Scientist: The target is an L,D-TPase catalytic domain-containing protein from Alphaproteobacteria, possibly just one domain of it.

Target sequence: MTSLSRVRVARRPGCRSEGLLFAGGRMLRCALGRNGIRALKREGDGATPAGRFPFGRAWWRADRGLPPAGNLRQRRIRRDDGWCDAPGAACYNRPVRLPCRASHEEMWRADGLYDLVVEIGWNLSPRRSRHGSAIFLHAARPGSGFTDLAPTAGCVALRPADLRRLAARLGPRTRLVVCL

Starting minibinder: SEFQELLAEIRAADPNEAEARAYRTRLWNTFVRMMERGEATEEDQDQFPEMNKALNAAIERLKKEREAQ

Modelled complex:
């Protein structure tokens, strides 16, 4: 299957954290950061960054299913995989092996939200301290409102089936456009 | 098309804040409806994000002008 050139995200008018994701003539409901979309995002501000980004690796739980289709590099999630979110740490906004002294997320989640995770290329190369970390495309929690999806802390979240279907259409040249 | 006519109307307008917010809602509703029906061309899909961004920027500018008074 040929990879998409662009995936676009726009926030629903009048809603802070509810959006639509447009991909290949389809539109998918998505959840955004609880504080909306910001061009000048900072660590901990609860916002999804605006801009144009590559996708990075796709991370997947081998105990929960097959690797996603598609053309992104893939990495199996291990129980000791983390992602550093400590501003100023040498490992800021990078995968780390646990245990790790620096503040981090655990990639091996019990709740299934990270059964499939795609990196969004915000602040990955180069990195700026305090500009935000761990911005992913991942599975949404159930919620309310138009999307029926819970807000994130800055990630873009989709229904699990939509996420798996979308990931199958992503490649190294695909760009995510998050509209301000 | 209905979408292209709306874009032309917005480009010709000099809206105040309330009008810009109304245009943003109309643009969203029109685009979503056309996507649901399979009527949105590739051109429509390319232009929606740019006009949406322009309306958001205009709303923010007009809000700042109002709050500065």
């Amino acid at each position: 299957m040929t990879s998409l050139s662009r995936v676009r995200v726009a926030r629903r008018p009048g809603c802070r954290s509810e959006g639509l994701l447009f991909a290949g003539g389809r539109m998918l409901r998505c959840a955004l950061g609880r504080n909306g979309i910001r061009a000048l995002k900072r660590e901990g501000d609860g916002a999804t960054p605006a801009g144009r980004f590559p996708f990075g690796r796709a991370w997947w739980r081998a105990d929960r299913g097959l690797p996603p289709a598609g053309n992104l590099r893939q990495r199996r999630i291990r129980r000791d995989d983390g992602w550093c979110d400590a501003p100023g740490a040498a490992c800021y906004n990078r995968p780390v092996r646990l245990p790790c002294r620096a503040s981090h997320e655990e990639m091996w989640r019990a709740d299934g939200l990270y059964d499939l995770v795609v990196e969004i290329g915000w602040n990955l190369s180069p990195r700026r301290s305090r500009h935000g970390s761990a911005i992913f495309l991942h599975a949404a929690r159930p919620g309310s409102g138009f999307t029926d999806l819970a807000p994130t802390a800055g990630c873009v979240a989709l229904r699990p089936a939509d996420l798996r279907r979308l990931a199958a259409r992503l490649g190294p040249r695909t760009r995510l456009v998050v509209c301000l | 098309s209905e979408f292209q006519e709306l874009l032309a109307e917005i480009r010709a307008a000099d809206p105040n804040e309330a009008e810009a917010r109304a245009y943003r809602t109309r643009l969203w509703n029109t685009f979503v409806r056309m996507m649901e029906r399979g009527e949105a061309t590739e051109e429509d899909q390319d232009q929606f994000p740019e006009m949406n961004k322009a309306l958001n920027a205009a709303i923010e500018r007009l809000k700042k002008e109002r709050e500065a008074q």

Colleague: Every structure and outcome here is computed, and none is measured.

Scientist: True or false: in the first trial, the binder's Val32→Glu variant would outperform the starting sequence.

Colleague: False, it is predicted to underperform. Val32, on the binder's second helix, rests against the target's Met27. Glutamate keeps that contact and adds a salt bridge to the target's Arg12, but the binder's Glu36 loses touch with Met27. Putting a charge beside a greasy methionine may cost more than the salt bridge repays. The starting design remains the parent sequence, the best so far.

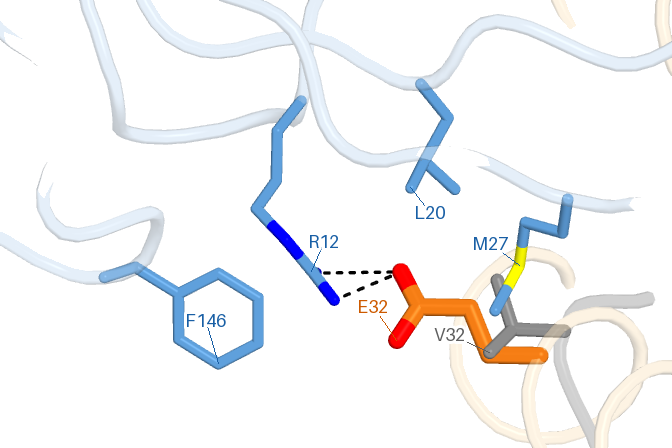
Val32→Glu near the target's Arg12, Leu20, Met27 and Phe146, with the old side chain gray, the new one orange and target residues blue. Each close-up shows one of several predicted models, with close polar atoms joined by dashes; the discussion ignores those that don't recur across predictions.

Scientist: Could you help me understand the effect of Asn56→Tyr on how well the binder recognises the target?

Colleague: Predicted recognition looks essentially the same. Asn56, on the binder's third helix, hydrogen-bonds to the backbone of the target's last residue, Leu180. Tyrosine leans against that leucine instead, while the binder's Arg24 picks up a backbone hydrogen bond there and leaves the target's Pro13. It looks like an even exchange, and Asn56 stays.

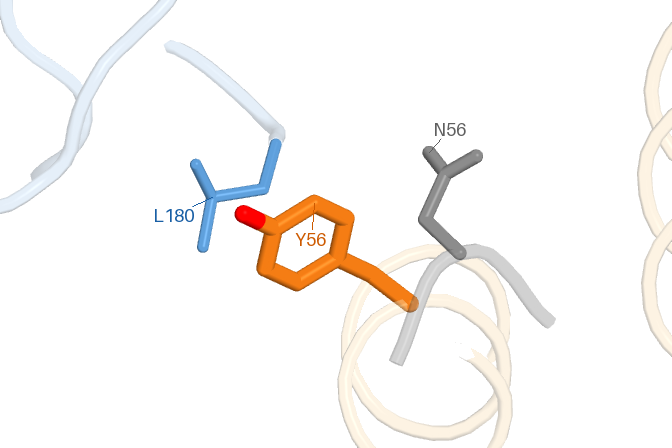
Asn56→Tyr beside the target's Leu180.

Scientist: Tighter or looser binding after Trp28→Val?

Colleague: Looser, by prediction. Trp28, on the second helix, spreads its rings across the target's Ala10, Arg11, Arg12, Pro13 and Leu20, where a strand runs into a loop. The valine variant has no reliably placed complex, so I can't describe its contacts. Valine is presumably too small to cover that patch, and the mutation is dropped.

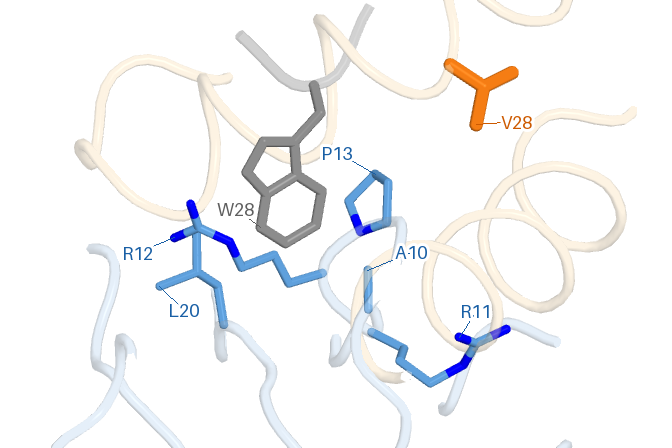
Trp28→Val, laid onto the parent sequence's pose, with the target's Ala10, Arg11, Arg12, Pro13 and Leu20.

Scientist: True or false: Phe31→His would beat the parent sequence at binding the target.

Colleague: True, it is expected to. Phe31, on the second helix, sits against the target's Phe22. Histidine keeps a flat ring there and adds a hydrogen bond to the target's Arg8. Elsewhere, the binder's Met35 reaches Phe22 and its Gln45 meets Arg8, though its Asp46 loses a salt bridge to Arg8 and its Phe48 leaves Phe22. A ring with polar atoms may suit this border between aromatic and charged surface. His31 is carried forward.

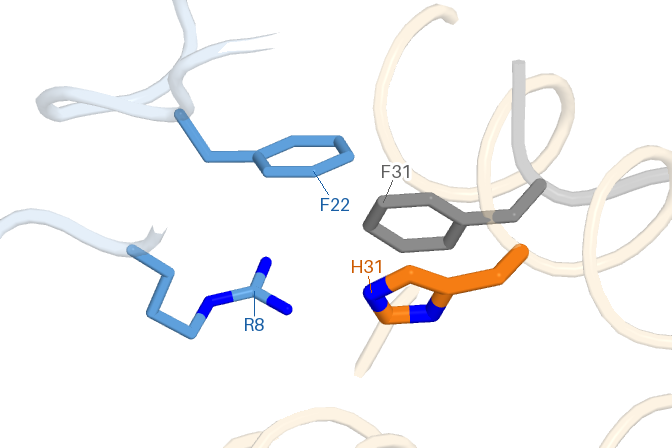
Phe31→His with the target's Arg8 and Phe22.

Scientist: How does Glu42→Arg affect recognition?

Colleague: It looks much the same in the prediction. Glu42, on the third helix, only grazes the target's Arg6. Arginine puts a positive charge near that positive residue, which would normally be unfavorable, but long, flexible side chains may be able to ease apart. Glu42 stays.

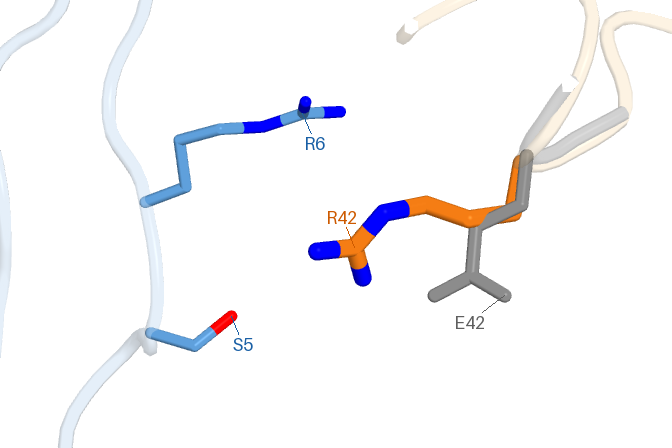
Glu42→Arg near the target's Ser5 and Arg6.

Scientist: Does Pro49→Phe make binding tighter or looser?

Colleague: Tighter, as modelled. Pro49, on the third helix, touches the target's Cys179. Phenylalanine holds on to that and extends to the target's Arg8 and Phe22. Within the binder, Asp46 regains its salt bridge to Arg8, while His31 and Gln45 let go of that arginine and Phe48 comes away from the target's Ala10. The larger ring probably fills space over the strands that proline leaves open. Phe49 joins His31 in the parent sequence.

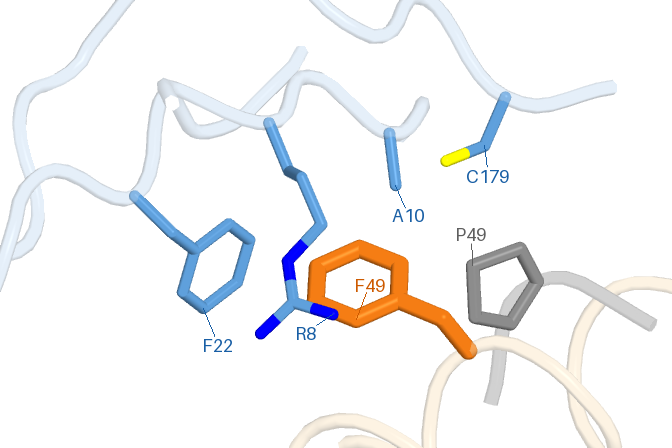
Pro49→Phe with the target's Arg8, Ala10, Phe22 and Cys179.

Scientist: True or false: the Phe48→Met variant would outperform the parent sequence.

Colleague: False, it is predicted to do far worse. The binder's Phe48 has no consistent contact with the target at this point, and methionine merely brushes the target's Phe22. The binder's His31 loses its contact with Phe22, while its Trp28 gains one. Those shifts hardly explain so large a drop. Perhaps Phe48 braces the binder's helices and positions its neighbors. It is retained.

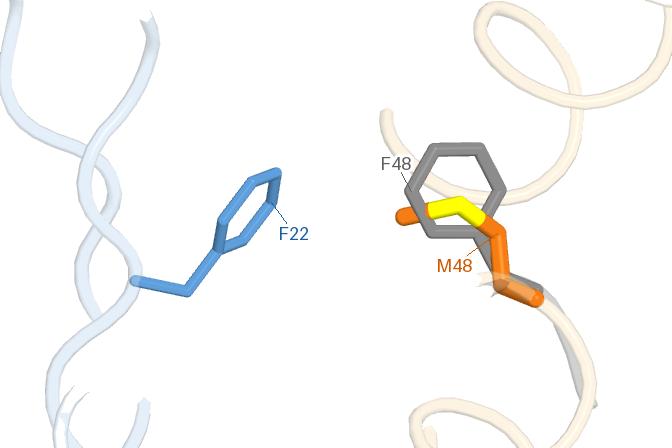
Phe48→Met near the target's Phe22.

Scientist: Help me understand what Asn52→Phe does to recognition.

Colleague: Predicted recognition improves. Asn52, on the third helix, just skims the target's Ala10 and Leu180. Phenylalanine settles against Ala10 and Pro13 of the target, beside the patch that the binder's Trp28 covers. Alanine and proline offer nonpolar surface, which a broad ring likely buries better than a small amide can. The parent sequence now carries His31, Phe49 and Phe52.

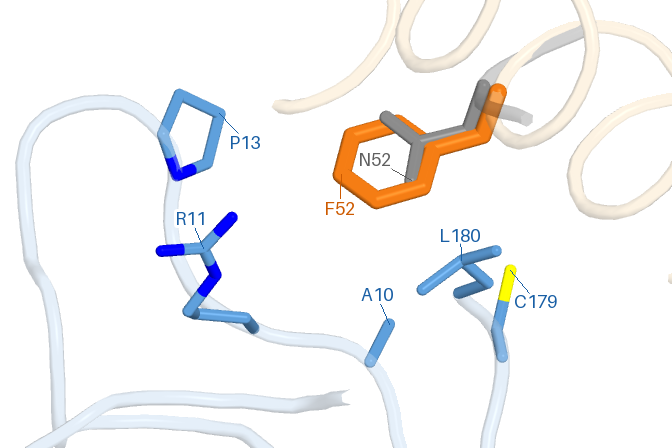
Asn52→Phe with the target's Ala10, Arg11, Pro13, Cys179 and Leu180.

Scientist: Tighter or looser with Glu36→Arg?

Colleague: Neither, really, according to the prediction. At this spot on the second helix, both glutamate and arginine make only glancing contact with the target's Met27. Reversing the charge probably matters little so near the edge of the interface. Glu36 remains.

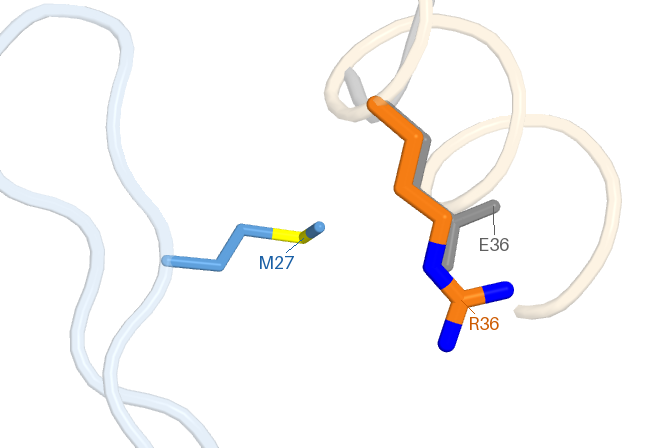
Glu36→Arg beside the target's Met27.

Scientist: True or false: Trp28→Phe would bind better than the parent sequence.

Colleague: False, the two are expected to tie. Phenylalanine still covers the target's Arg12, Pro13 and Leu20, but gives up Ala10 and Arg11. The binder's Phe49 takes over the contact with Ala10, and its Arg24 ends up near the similarly charged Arg11. A smaller aromatic ring seems sufficient in this setting, perhaps helped by Phe49. With no gain, Trp28 stays.

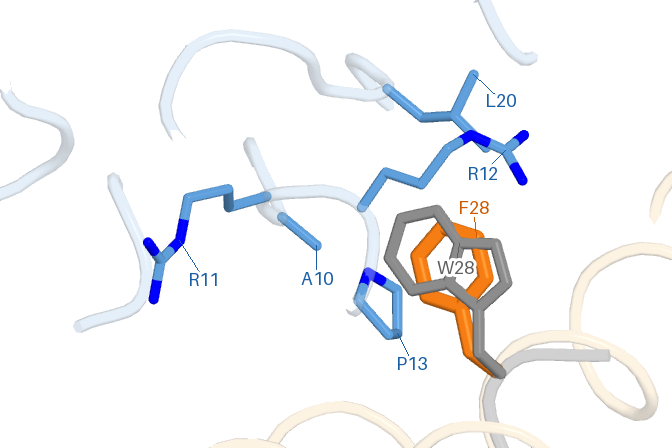
Trp28→Phe with the target's Ala10, Arg11, Arg12, Pro13 and Leu20.

Scientist: I wonder how Arg24→His affects recognition of the target.

Colleague: The prediction is essentially unchanged. Arg24, on the second helix, lies against Pro13 in the target's loop, and histidine does likewise. That suggests the contact doesn't depend on arginine's length or its full positive charge. The parent sequence keeps Arg24.

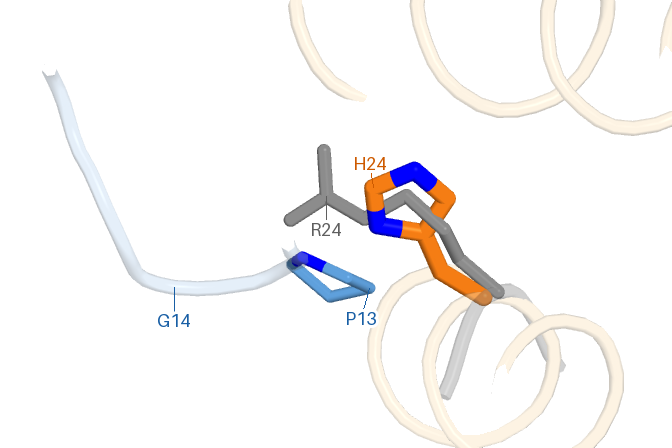
Arg24→His next to the target's Pro13 and Gly14.

Scientist: Is binding tighter or looser after Phe52→Val?

Colleague: It is predicted to be looser. Valine gives up the ring's contacts with the target's Ala10 and Pro13 and touches Cys179 instead. The binder's His31 also slips off the target's Phe22. Since both asparagine and valine trail phenylalanine here, I infer that the position needs reach and breadth as well as a nonpolar surface. Phe52 stays.

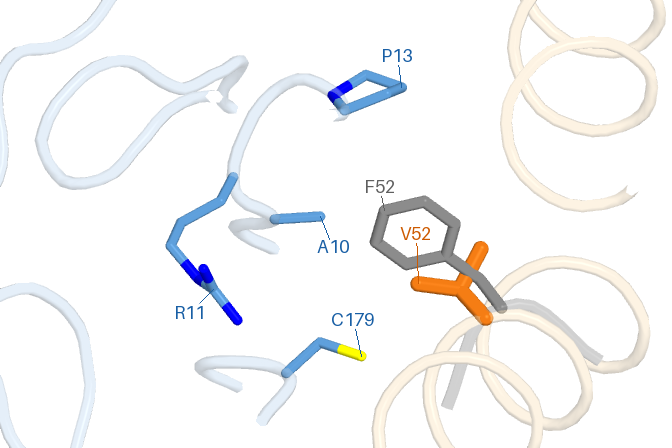
Phe52→Val with the target's Ala10, Arg11, Pro13 and Cys179.

Scientist: True or false: the Glu50→Asp variant would come out ahead of the parent sequence.

Colleague: False, they are modelled as about equal. Neither acid at this third-helix position makes a lasting contact with the target. The mutation shortens the side chain and preserves its charge, so the interface probably has little to respond to. Glu50 is kept.

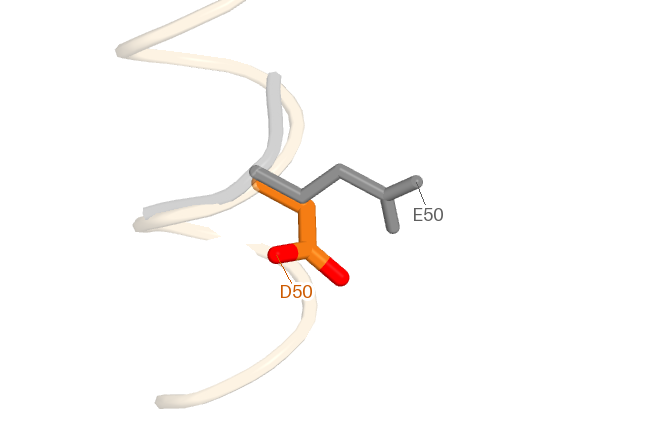
Glu50→Asp, with no target residue close enough to be drawn.

Scientist: What effect does Trp28→Tyr have on recognition?

Colleague: Very little is predicted. Like phenylalanine, tyrosine lies over the target's Arg12, Pro13 and Leu20 and releases Ala10 and Arg11. Once again the binder's Phe49 reaches Ala10 and its Arg24 sits near Arg11. The hydroxyl brings no evident benefit, so the ring seems to be what counts. Trp28 stays in place.

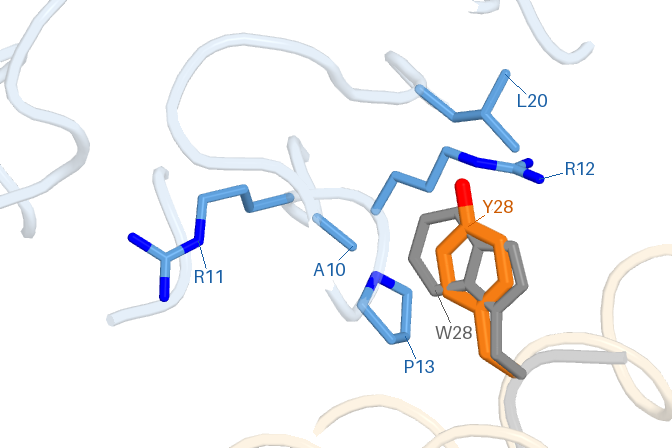
Trp28→Tyr with the target's Ala10, Arg11, Arg12, Pro13 and Leu20.

Scientist: And Trp28→Ser, tighter or looser?

Colleague: Far looser, in the prediction. Of the target patch under tryptophan, serine touches only Pro13, abandoning Ala10, Arg11, Arg12 and Leu20. The binder's Met35 gains a contact with the target's Arg26, and its Arg24 again approaches the positive Arg11. Taken with the valine, phenylalanine and tyrosine results, this points to a need for a large, flat side chain. The mutation is discarded.

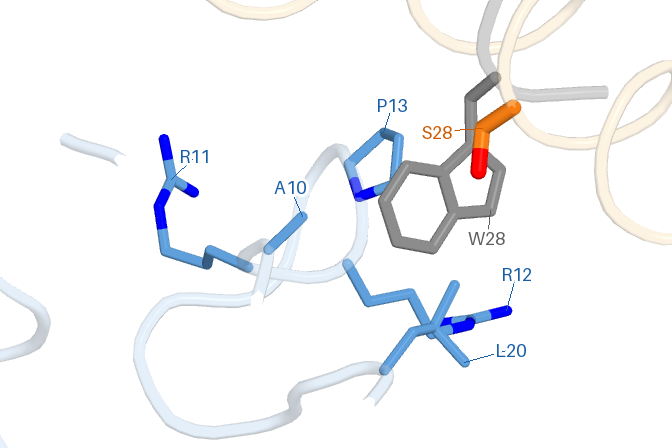
Trp28→Ser with the target's Ala10, Arg11, Arg12, Pro13 and Leu20.

Scientist: True or false: Arg24→Phe would outperform the parent sequence.

Colleague: False, it is expected to underperform. Phenylalanine meets the target's Pro13 just as arginine does, but other binder residues lose their partners. Phe52 leaves Pro13, Asn56 no longer rests against the target's Leu180, and Glu42 loses the salt bridge it has with the target's Arg6 in the parent sequence. Histidine is tolerated here, so a ring as such isn't the trouble. This bulkier, greasier one may nudge the binder out of position. Arg24 stays.

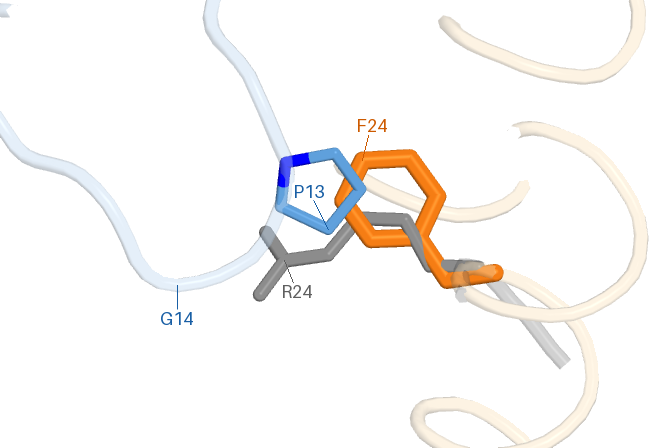
Arg24→Phe next to the target's Pro13 and Gly14.

Scientist: Could you explain how His31→Arg affects recognition?

Colleague: Predicted recognition suffers badly. Histidine lies against the target's Phe22, whereas arginine scarcely reaches it. The binder's Met35 moves from Phe22 to the target's Arg26, its Phe52 picks up the target's Cys179, and its Glu42 loses the salt bridge to Arg6. A long, positive side chain probably fits poorly where a compact ring sits, especially with the target's Arg8 nearby. His31 is retained.

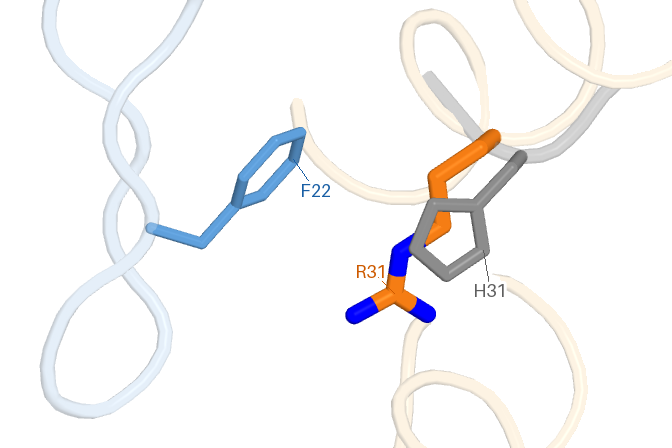
His31→Arg beside the target's Phe22.

Scientist: Which design comes out best overall?

Colleague: The one carrying Phe31→His/Pro49→Phe/Asn52→Phe. It is predicted to bind far better than the starting design, and its interface is modelled with confidence.

Final sequence: SEFQELLAEIRAADPNEAEARAYRTRLWNTHVRMMERGEATEEDQDQFFEMFKALNAAIERLKKEREAQ

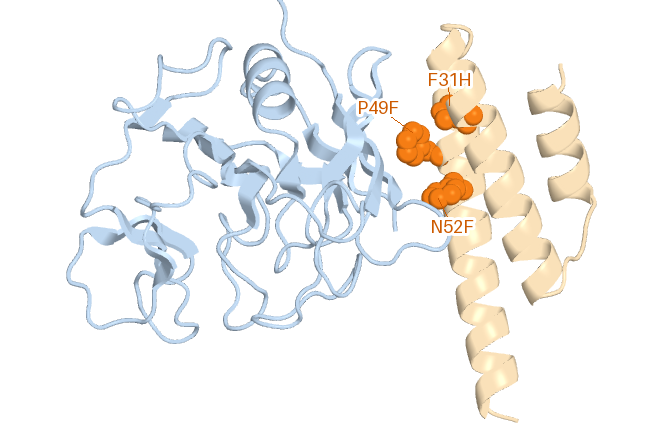
The whole final complex, with the target pale blue, the binder pale orange and the side chains that differ from the start as orange spheres.

Scientist: So what does this target want from a binder?

Colleague: The predictions favor rings laid over its strands and the adjoining loop. Binder position 28 needs a large aromatic over the target's Arg12, Pro13 and Leu20, with tryptophan, phenylalanine and tyrosine about equal. Phenylalanine suits position 49, against the target's Arg8, Phe22 and Cys179, and position 52, against its Ala10 and Pro13. Histidine is the best of those tried at 31, against Phe22, although its hydrogen bond to Arg8 doesn't persist in the final design.

Around that core, the binder's Val32 and Met35 cover the target's Met27, its Glu42 and Asp46 pair with the target's Arg6, and Asp46 also pairs with Arg8. The binder's Lys53 and Asn56 meet the target's Cys179 and Leu180, respectively. The mutations tried at binder positions 36, 42, 50 and 56 make little difference, as does histidine at 24.

The predictions argue against small side chains at 28 or 52, arginine at 31, glutamate at 32 and phenylalanine at 24. They also favor keeping Phe48 over methionine, even though it makes no steady contact with the target.